The target is an ankyrin repeat domain-containing protein from Alphaproteobacteria.

Target sequence: MLSLEDRRWNQLQDAYGRAANVPGLLRELRSATSPKKGYQDEPWYSLWSSLCHQGDVYTASYAAVPRIVKIAADTRTPIDFSFFQLPAAIEVARRTGRGPEIPTECADDYHRALASLGEAVSLHRNDTWDQSMLLSAMAAQAVAKGHIDVAEAILNLDSDLITKINRLEFN

Starting antibody Fv, numbered sequentially along each chain: VH: QVQLVQSGAEVKKPGASVKVSCKASGYTDDGYDLHWVRQAPGQGLEWMGYIHTHKGYQKYNEKFKGKATMTSDTSASTAYMELSSLRSDDTAVYYCARSDFLKPKFDYWGQGTTVTVSS VL: DIVMTQSPSTLSASVGDRVTITCKASQSINRRVAWYQQKPGKAPKLLISDRFSLASGVPSRFSGSGSGTEFTLTISSLQPDDFATYFCQQGFRGILTFGQGTKLEIK

Co-folded model of the target and the binder:
Amino acid sequence: MLSLEDRRWNQLQDAYGRAANVPGLLRELRSATSPKKGYQDEPWYSLWSSLCHQGDVYTASYAAVPRIVKIAADTRTPIDFSFFQLPAAIEVARRTGRGPEIPTECADDYHRALASLGEAVSLHRNDTWDQSMLLSAMAAQAVAKGHIDVAEAILNLDSDLITKINRLEFN
Amino acid sequence: QVQLVQSGAEVKKPGASVKVSCKASGYTDDGYDLHWVRQAPGQGLEWMGYIHTHKGYQKYNEKFKGKATMTSDTSASTAYMELSSLRSDDTAVYYCARSDFLKPKFDYWGQGTTVTVSS
Amino acid sequence: DIVMTQSPSTLSASVGDRVTITCKASQSINRRVAWYQQKPGKAPKLLISDRFSLASGVPSRFSGSGSGTEFTLTISSLQPDDFATYFCQQGFRGILTFGQGTKLEIK
């Protein structure tokens, strides 16, 4: 797992070029409380913007996932849904051709982190979950089990689409 | 309410340059992408590129690299697009349009700026 | 670059008709299609975003469907206000492309 002090972060790319700022965002994440809106509260705003910009992902995205999953697993209080949603979104994006190849030095840690998402979800099973957290946890579990098409479908769900699905008639 | 207001129409000679402005109002600057789209007379829409208003990062359609330069001034809530070495086939309406950083859709558009290049 | 090919280029229809405009991508783009309406002399207006969700204030007679490489915009009962040119747009991999447009003419 790439150390947050490692200068090799400058050799990775995010949405804005060299990923020099990503380690700082990950340090902030370790001490962050649950954000009100996820995407709109720092450090999640900058993490989403840098690592999954308009659905595209980057070499720094793959290096960041092990850190995000470890923080989720180490945190004993309730966590933001982005802890599960962002790793799931990154893997779905990778598997659907929206990112580069995983750098060799990141590959083992990245895949181990994905495989451990189910355990991270289980550690938070007793937290109160709203719909965003439930959908994010379900997508993360699908990714951990290698069901990328299921994870993608879950990531696309919102209240409006769920209502439309429940009202569909099949002949 | 978000509004994008562009600078007025321009008439230029071949070889000149033009700088079109796009001023945003009615929102907080929380990291959206501002896109430029052109429409030549009687033709469809052509994406030119974007600038991230907070980070200043730019991405260009390859066709417009070296032709268009996009900048932003966050203190004035204004983005700019400059076209250099104008030719008659640069005659078009130029739109600015906003997307958030999560999804590539244009929910807000400027009114358009007509640039006419004639001798 | 991903090429978006619209059909038909021009469509004539009567008020009350159901019309369908098709957009085909040169490779899979998942659900990442948007549809725009443009009236003469005006900026384009967003009708439908990815997930085929109607934009605010857009009438329910507009709907989107499709996945992968083929997408459709449907107007279930054509109204006089629907005379316009329609564009599909994709944003796969941060490069955006539009279809060439479909001009909808009302008889």
């Amino acid at each position: 797992m790439l150390s947050l002090e490692d200068r090799r972060w400058n050799q990775l790319q995010d949405a804005y070029g060299r990923a020099a700022n990503v380690p700082g965002l990950l340090r902030e994440l370790r001490s962050a409380t649950s954000p009100k809106k996820g995407y709109q509260d720092e450090p999640w705003y900058s993490l989403w913007s840098s690592l999954c910009h308009q659905g595209d992902v980057y070499t720094a995205s793959y290096a960041a996932v092990p850190r995000i999953v470890k923080i989720a697993a180490d945190t004993r209080t309730p966590i933001d849904f982005s802890f599960f949603q962002l790793p799931a979104a990154i893997e779905v994006a990778r598997r659907t051709g929206r990112g580069p190849e995983i750098p060799t030095e990141c590959a083992d840690d990245y895949h181990r982190a994905l495989a451990s998402l189910g355990e991270a979800v289980s550690l938070h099973r007793n937290d109160t979950w709203d719909q965003s957290m439930l959908l994010s946890a379900m997508a993360a579990q699908a990714v951990a089990k290698g069901h990328i098409d299921v994870a993608e479908a879950i990531l696309n769900l919102d209240s409006d689409l769920i209502t439309k699905i429940n009202r569909l008639e099949f002949n | 309410q978000v509004q994008l207001v562009q600078s007025g129409a321009e008439v230029k000679k071949p070889g000149a340059s033009v700088k079109v402005s796009c001023k945003a109002s009615g929102y907080t600057d929380d990291g959206y992408d501002l896109h430029w789209v052109r429409q030549a007379p009687g033709q469809g829409l052509e994406w030119m590129g974007y600038i991230h208003t907070h980070k200043g990062y730019q991405k260009y359609n390859e066709k417009f690299k070296g032709k268009a330069t996009m900048t932003s001034d966050t203190s004035a809530s204004t983005a700019y697009m400059e076209l250099s070495s104008l030719r008659s086939d640069d005659t078009a309406v130029y739109y600015c349009a906003r997307s958030d950083f999560l999804k590539p859709k244009f929910d807000y558009w400027g009114q358009g700026t007509t640039v006419t290049v004639s001798s | 670059d991903i090429v978006m090919t619209q059909s038909p280029s021009t469509l004539s229809a009567s008020v009350g008709d159901r019309v369908t405009i098709t957009c085909k991508a040169s490779q899979s783009i998942n659900r990442r299609v948007a549809w725009y309406q443009q009236k003469p002399g005006k900026a384009p207006k967003l009708l439908i975003s990815d997930r085929f969700s109607l934009a605010s204030g857009v009438p329910s007679r507009f709907s989107g469907s499709g996945s992968g490489t083929e997408f459709t915009l449907t107007i279930s009962s054509l109204q006089p206000d629907d005379f316009a040119t329609y564009f599909c747009q994709q944003g796969f991999r941060g490069i955006l492309t539009f279809g060439q447009g479909t001009k909808l003419e009302i008889k």

Every structure and every verdict on binding here comes from prediction, not measurement.

## Candidate 1

Heavy H54 has no stable contact, and light F92 rests against target R98. What do heavy H54R and light F92M do?

They are predicted to strengthen binding, so this candidate becomes the incumbent, the base for further edits. Heavy R54 forms a salt bridge with target E42 and lies against Y45, while light M92 still meets target R98. The new charge pair is the likelier contributor.

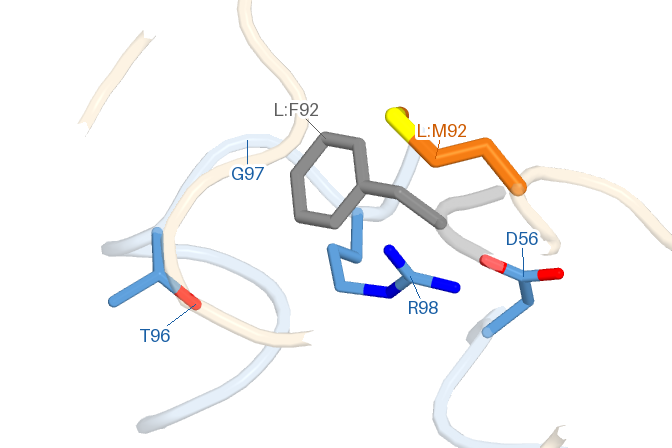
Light F92M, with the old side chain gray, the new one orange, and target D56, T96, G97 and R98 blue. Dashes in these pictures mark polar contacts in a single prediction; a bond that most other predictions lack is treated as absent in the text.

## Candidate 2

Heavy Y32 grazes target Y45, heavy R54 pairs with target E42, and light M92 meets target R98. How do heavy Y32M, heavy R54N and light M92D fare?

Computed binding goes down. Light D92 gains a salt bridge to target R98, but neither new heavy residue holds a contact. The gained bridge may not repay the lost one.

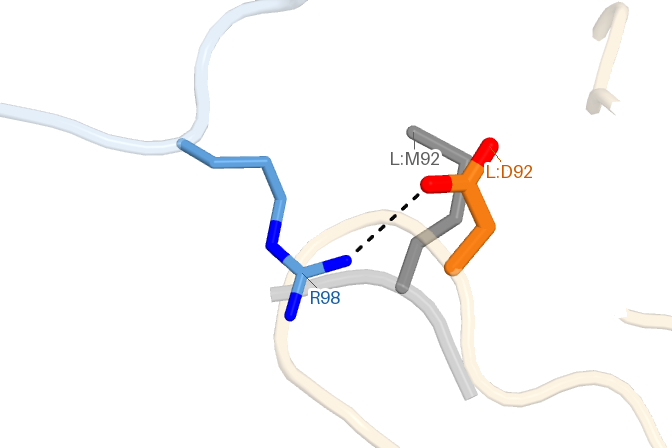
Light M92D beside target R98, with the old binder overlaid on the new pose.

## Candidate 3

What follows from heavy R54V and K103T, which replace the partners of target E42 and N156, respectively?

This is a far poorer predicted binder. Losing a salt bridge and a hydrogen bond could be responsible, but the pose is too uncertain to interpret.

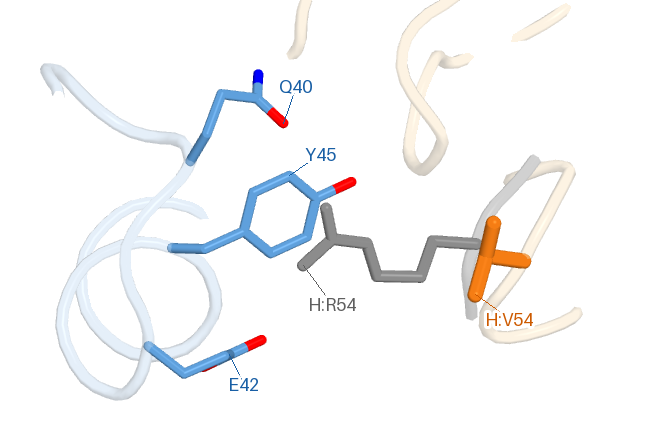
Heavy R54V with target Q40, E42 and Y45.

## Candidate 4

Heavy F101 nestles against target Y45, W48 and S49, and heavy P104 against target Q54. Do heavy F101I and P104G matter?

Computed binding is about level, and the incumbent stays. Heavy I101 touches target Y39, Y45, S49 and H53 and keeps a backbone hydrogen bond with Q54, which heavy G104 only brushes. Another hydrophobic side chain apparently serves in this setting.

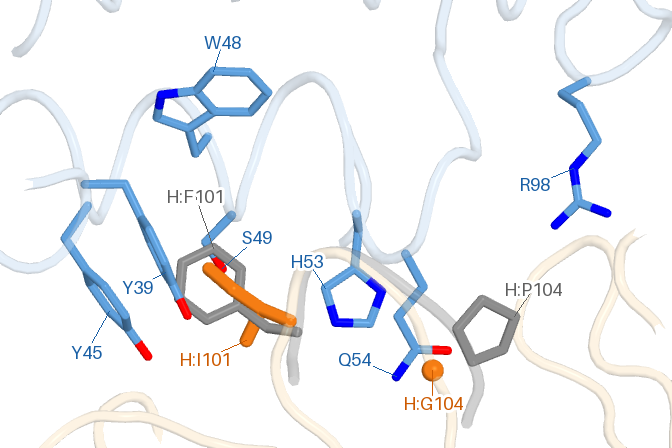
Heavy F101I and P104G among target Y39, Y45, W48, S49, H53 and Q54.

## Candidate 5

Heavy D29 skims target Q40, while heavy K55 touches target Y16 and hydrogen-bonds to S46. What about heavy D29F and K55V?

Predicted binding hardly moves, and the edits are dropped. Neither new residue keeps a stable contact, suggesting that the lysine's interactions are dispensable.

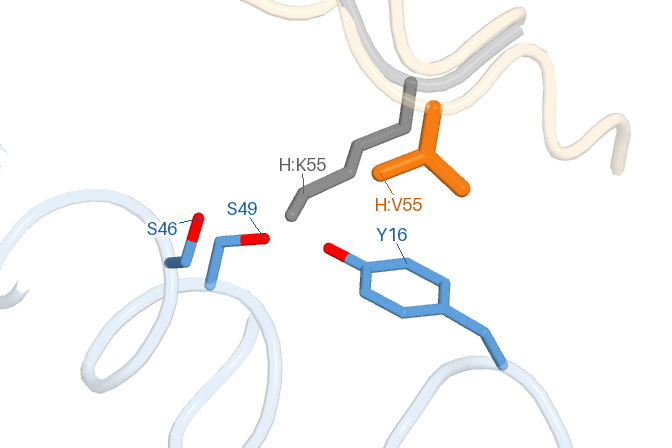
Heavy K55V near target Y16, S46 and S49.

## Candidate 6

The heavy G31 backbone hydrogen-bonds to target Y45, and heavy F101 contacts target Y45, W48 and S49. What comes of heavy G31V and F101L?

The pair is predicted to weaken binding. Heavy V31 reaches target Y39, Q40 and Y45, but heavy L101 packs only against target S49. Its lost aromatic neighbours may outweigh the valine's gains.

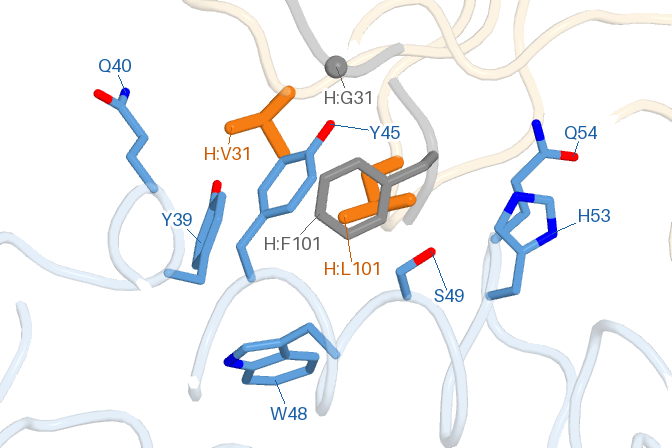
Heavy F101L and G31V with target Y39, Q40, Y45, W48 and S49.

## Candidate 7

Light N30 hydrogen-bonds to the backbone of target T96, and light R32 lies against target R98. What happens with light N30Y and R32Y?

Computed binding goes up sharply, giving a new incumbent. Both rings rest on target T96. Light Y30 hydrogen-bonds to target E152, while light Y32 hydrogen-bonds to target T96 and still touches R98. Added packing and relief of repulsion between two arginines probably both help.

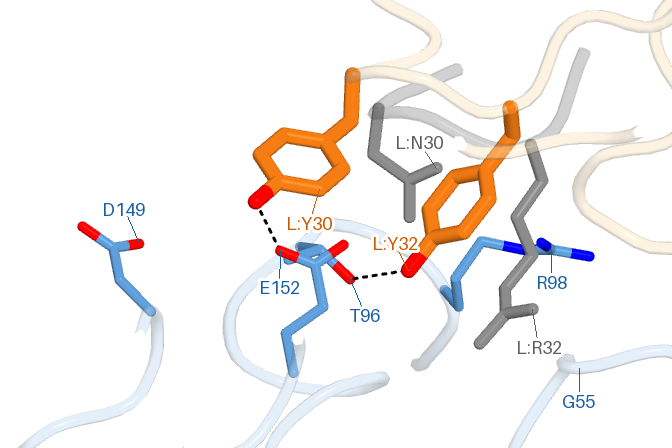
Light R32Y and N30Y with target T96, R98 and E152.

## Candidate 8

Heavy R54 bridges to target E42, heavy F101 meets target Y45 and W48, and light M92 covers target G97 and R98. How do heavy R54E, heavy F101D and light M92L compare?

They are predicted to weaken binding greatly. The bridge disappears, heavy D101 hydrogen-bonds to target Y45 and S49 but leaves W48, and light L92 retains only target R98. Placing one acid near target E42 and another among aromatic rings is plausibly costly.

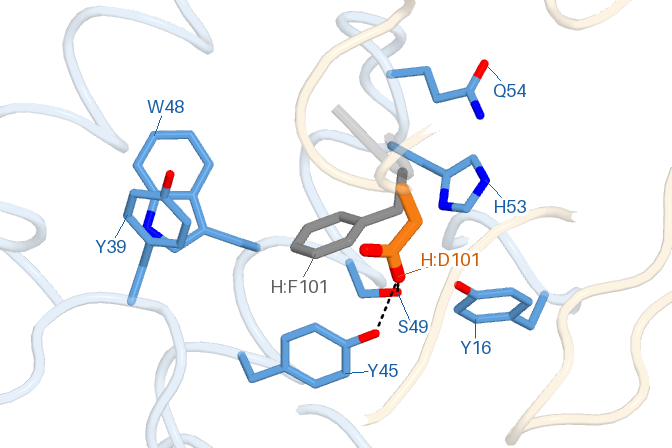
Heavy F101D amid target Y45, W48, S49, H53 and Q54.

## Candidate 9

Heavy K55 contacts target Y16 and S46, and the light G94 backbone hydrogen-bonds to target D56. Where do heavy K55L and light G94N lead?

Computed binding goes down steeply. Heavy L55 keeps only target Y16, while light N94 adds a hydrogen bond to target Y58. These contacts do not explain the fall. Since candidate 5 tolerates losing the lysine, the light loop may need glycine's flexibility.

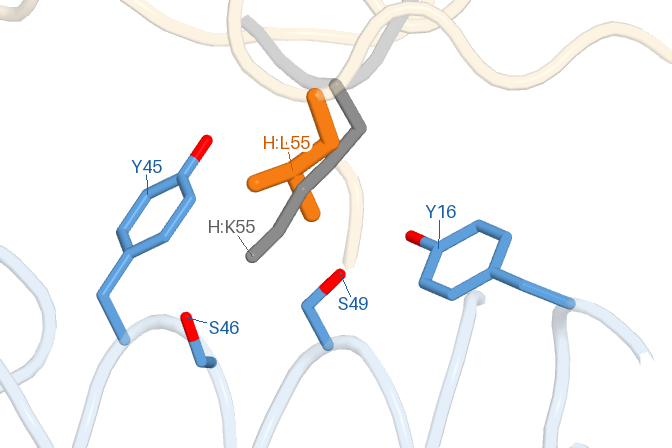
Heavy K55L near target Y16, Y45, S46 and S49.

## Candidate 10

Heavy Y50 brushes target H53 and Q54, heavy R54 pairs with target E42, and heavy F101 adjoins target Y45 and W48. What do heavy Y50L, R54M and F101Y bring?

The result is a much poorer predicted binder. Heavy Y101 adds a hydrogen bond to the target Y39 backbone, but heavy L50 and M54 hold no contacts. The pose shifts and hydrogen bonds elsewhere break, perhaps compounding the missing salt bridge.

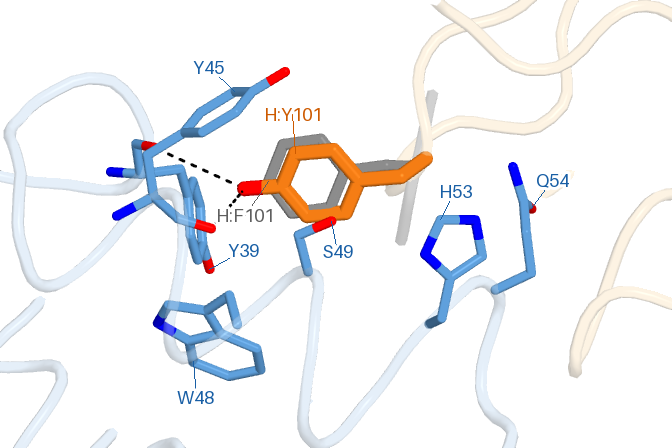
Heavy F101Y with target Y39, Y45, W48 and S49.

## Candidate 11

Heavy K103 grazes target Q54, and light S53 has no regular partner. What is the effect of heavy K103Y and light S53L?

They are predicted to weaken binding. Heavy Y103 makes only glancing contact, and light L53 meets target N156. Target E152 trades light Y30 for light Y32, possibly an unfavorable exchange.

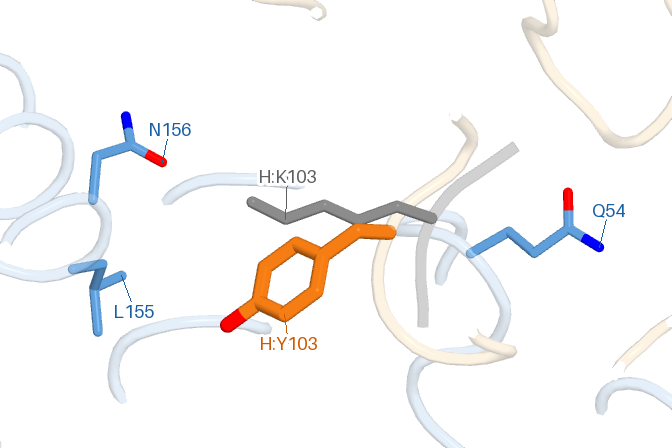
Heavy K103Y near target Q54, L155 and N156.

## Candidate 12

Heavy G31 and H52 both hydrogen-bond to target Y45, and heavy D100 skims target Q54. How do heavy G31L, H52A and D100F fare?

This better predicted binder becomes the incumbent. Heavy L31 lies across target Y39, Q40 and Y45, heavy F100 meets target Y39, and heavy A52 makes little contact. Hydrophobic cover around target Y39 probably outweighs the lost hydrogen bonds, though no edit is isolated.

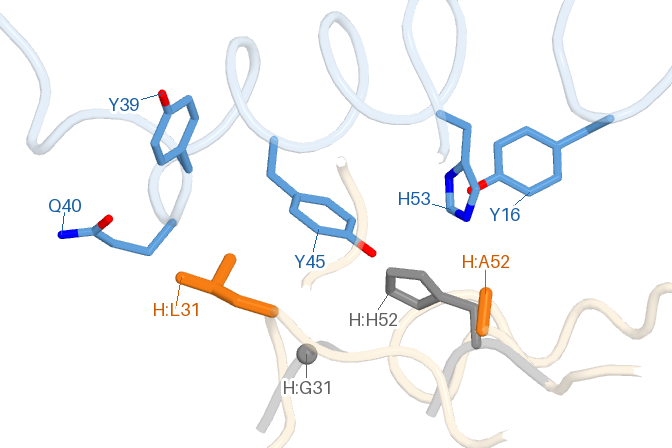
Heavy G31L and H52A with target Y16, Y39, Q40, Y45 and H53, the old binder overlaid on the new pose.

## Candidate 13

Heavy K55 and Y57 both touch target Y16, and light R31 forms a salt bridge with target E152. What changes with heavy K55R, heavy Y57F and light R31Y?

Computed binding is roughly unchanged, so the incumbent remains. Both heavy replacements still touch target Y16. Light R51 takes over the bridge to target E152, which may compensate.

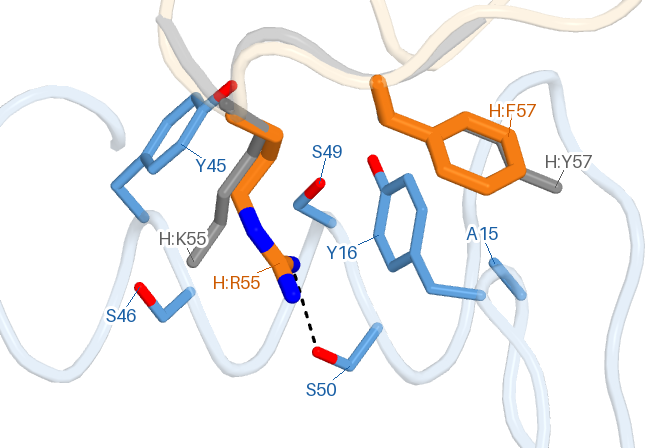
Heavy K55R and Y57F with target Y16, Y45, S46 and S50.

## Candidate 14

Light D50 brushes target N156, and the light R93 backbone hydrogen-bonds to target D56. Do light D50E and R93K make a difference?

Predicted binding stays about the same, and neither is kept. Light E50 has no stable partner, and light K93 preserves the backbone bond, which apparently does not require arginine.

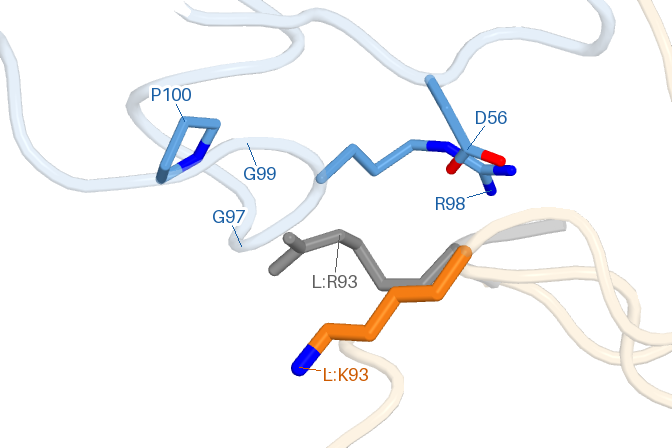
Light R93K beside target D56, G97, R98 and G99.

## Candidate 15

Heavy F101 now contacts target Y39, Y45, W48, S49 and H53, while light R93 bonds to target D56. What about heavy F101I with light R93N?

Computed binding goes down. Light N93 keeps the backbone bond, but heavy I101 loses target Y39, W48 and H53. Isoleucine may fill this site less well than in candidate 4, although the light edit could contribute.

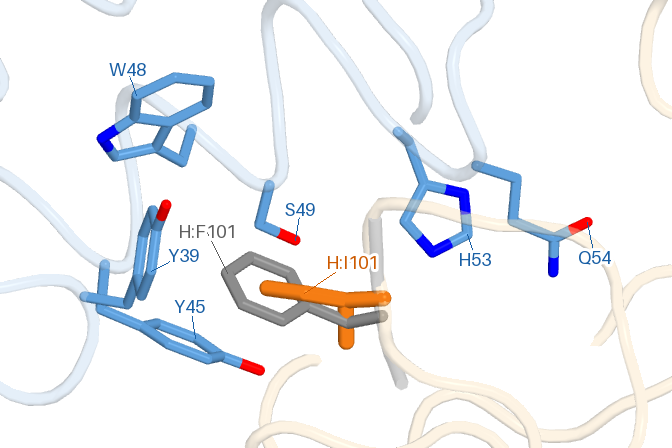
Heavy F101I among target Y39, Y45, W48, S49 and H53.

## Candidate 16

Heavy A52 grazes target Y16 and H53, and light Y30 contacts target T96 and E152. What do heavy A52T and light Y30K do?

They yield a poorer predicted binder. Heavy T52 adds little contact, while light K30 leaves target E152 for a salt bridge with D149. That charge pair may not replace the ring's packing and hydrogen bond.

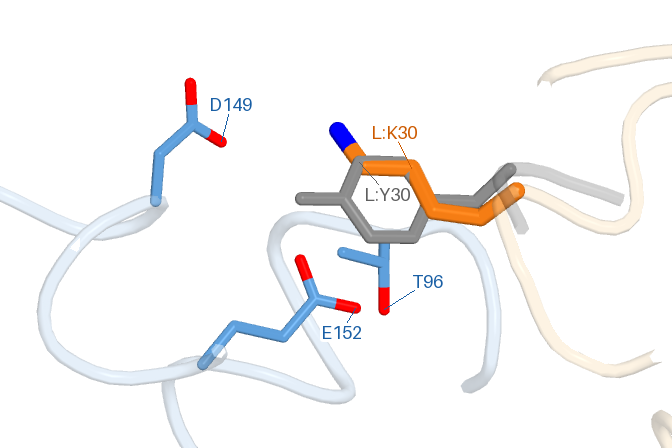
Light Y30K with target T96, D149 and E152.

## What the predictions favor

Candidate 12 is the best overall and a far better predicted binder than the start. It carries heavy G31L, H52A, H54R and D100F, with light N30Y, R32Y and F92M.

Final sequence: VH: QVQLVQSGAEVKKPGASVKVSCKASGYTDDLYDLHWVRQAPGQGLEWMGYIATRKGYQKYNEKFKGKATMTSDTSASTAYMELSSLRSDDTAVYYCARSFFLKPKFDYWGQGTTVTVSS VL: DIVMTQSPSTLSASVGDRVTITCKASQSIYRYVAWYQQKPGKAPKLLISDRFSLASGVPSRFSGSGSGTEFTLTISSLQPDDFATYFCQQGMRGILTFGQGTKLEIK

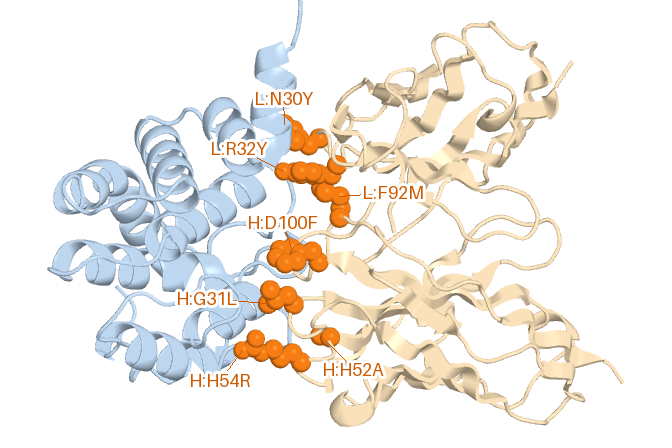
The final complex, with the target pale blue, the binder pale orange and side chains changed from the start as orange spheres.

On the heavy chain, the predictions favor hydrophobic side chains at 31 and 100–102 against target Y39, Y45 and W48, with phenylalanine the most dependable at heavy 101. They also favor arginine at heavy 54, facing target E42. Heavy D33 and S99 supply hydrogen bonds to target Q54 but are untested.

On the light chain, they favor tyrosines at 30 and 32 around target T96, R98 and E152, and probably glycine at 94. Heavy 55 appears more forgiving than these sites.

Likely things to avoid are a positive charge at light 32, acids at heavy 54 or 101, and losing the bond between light Y30 and target E152. Because every candidate combines edits, each single-position preference remains an inference.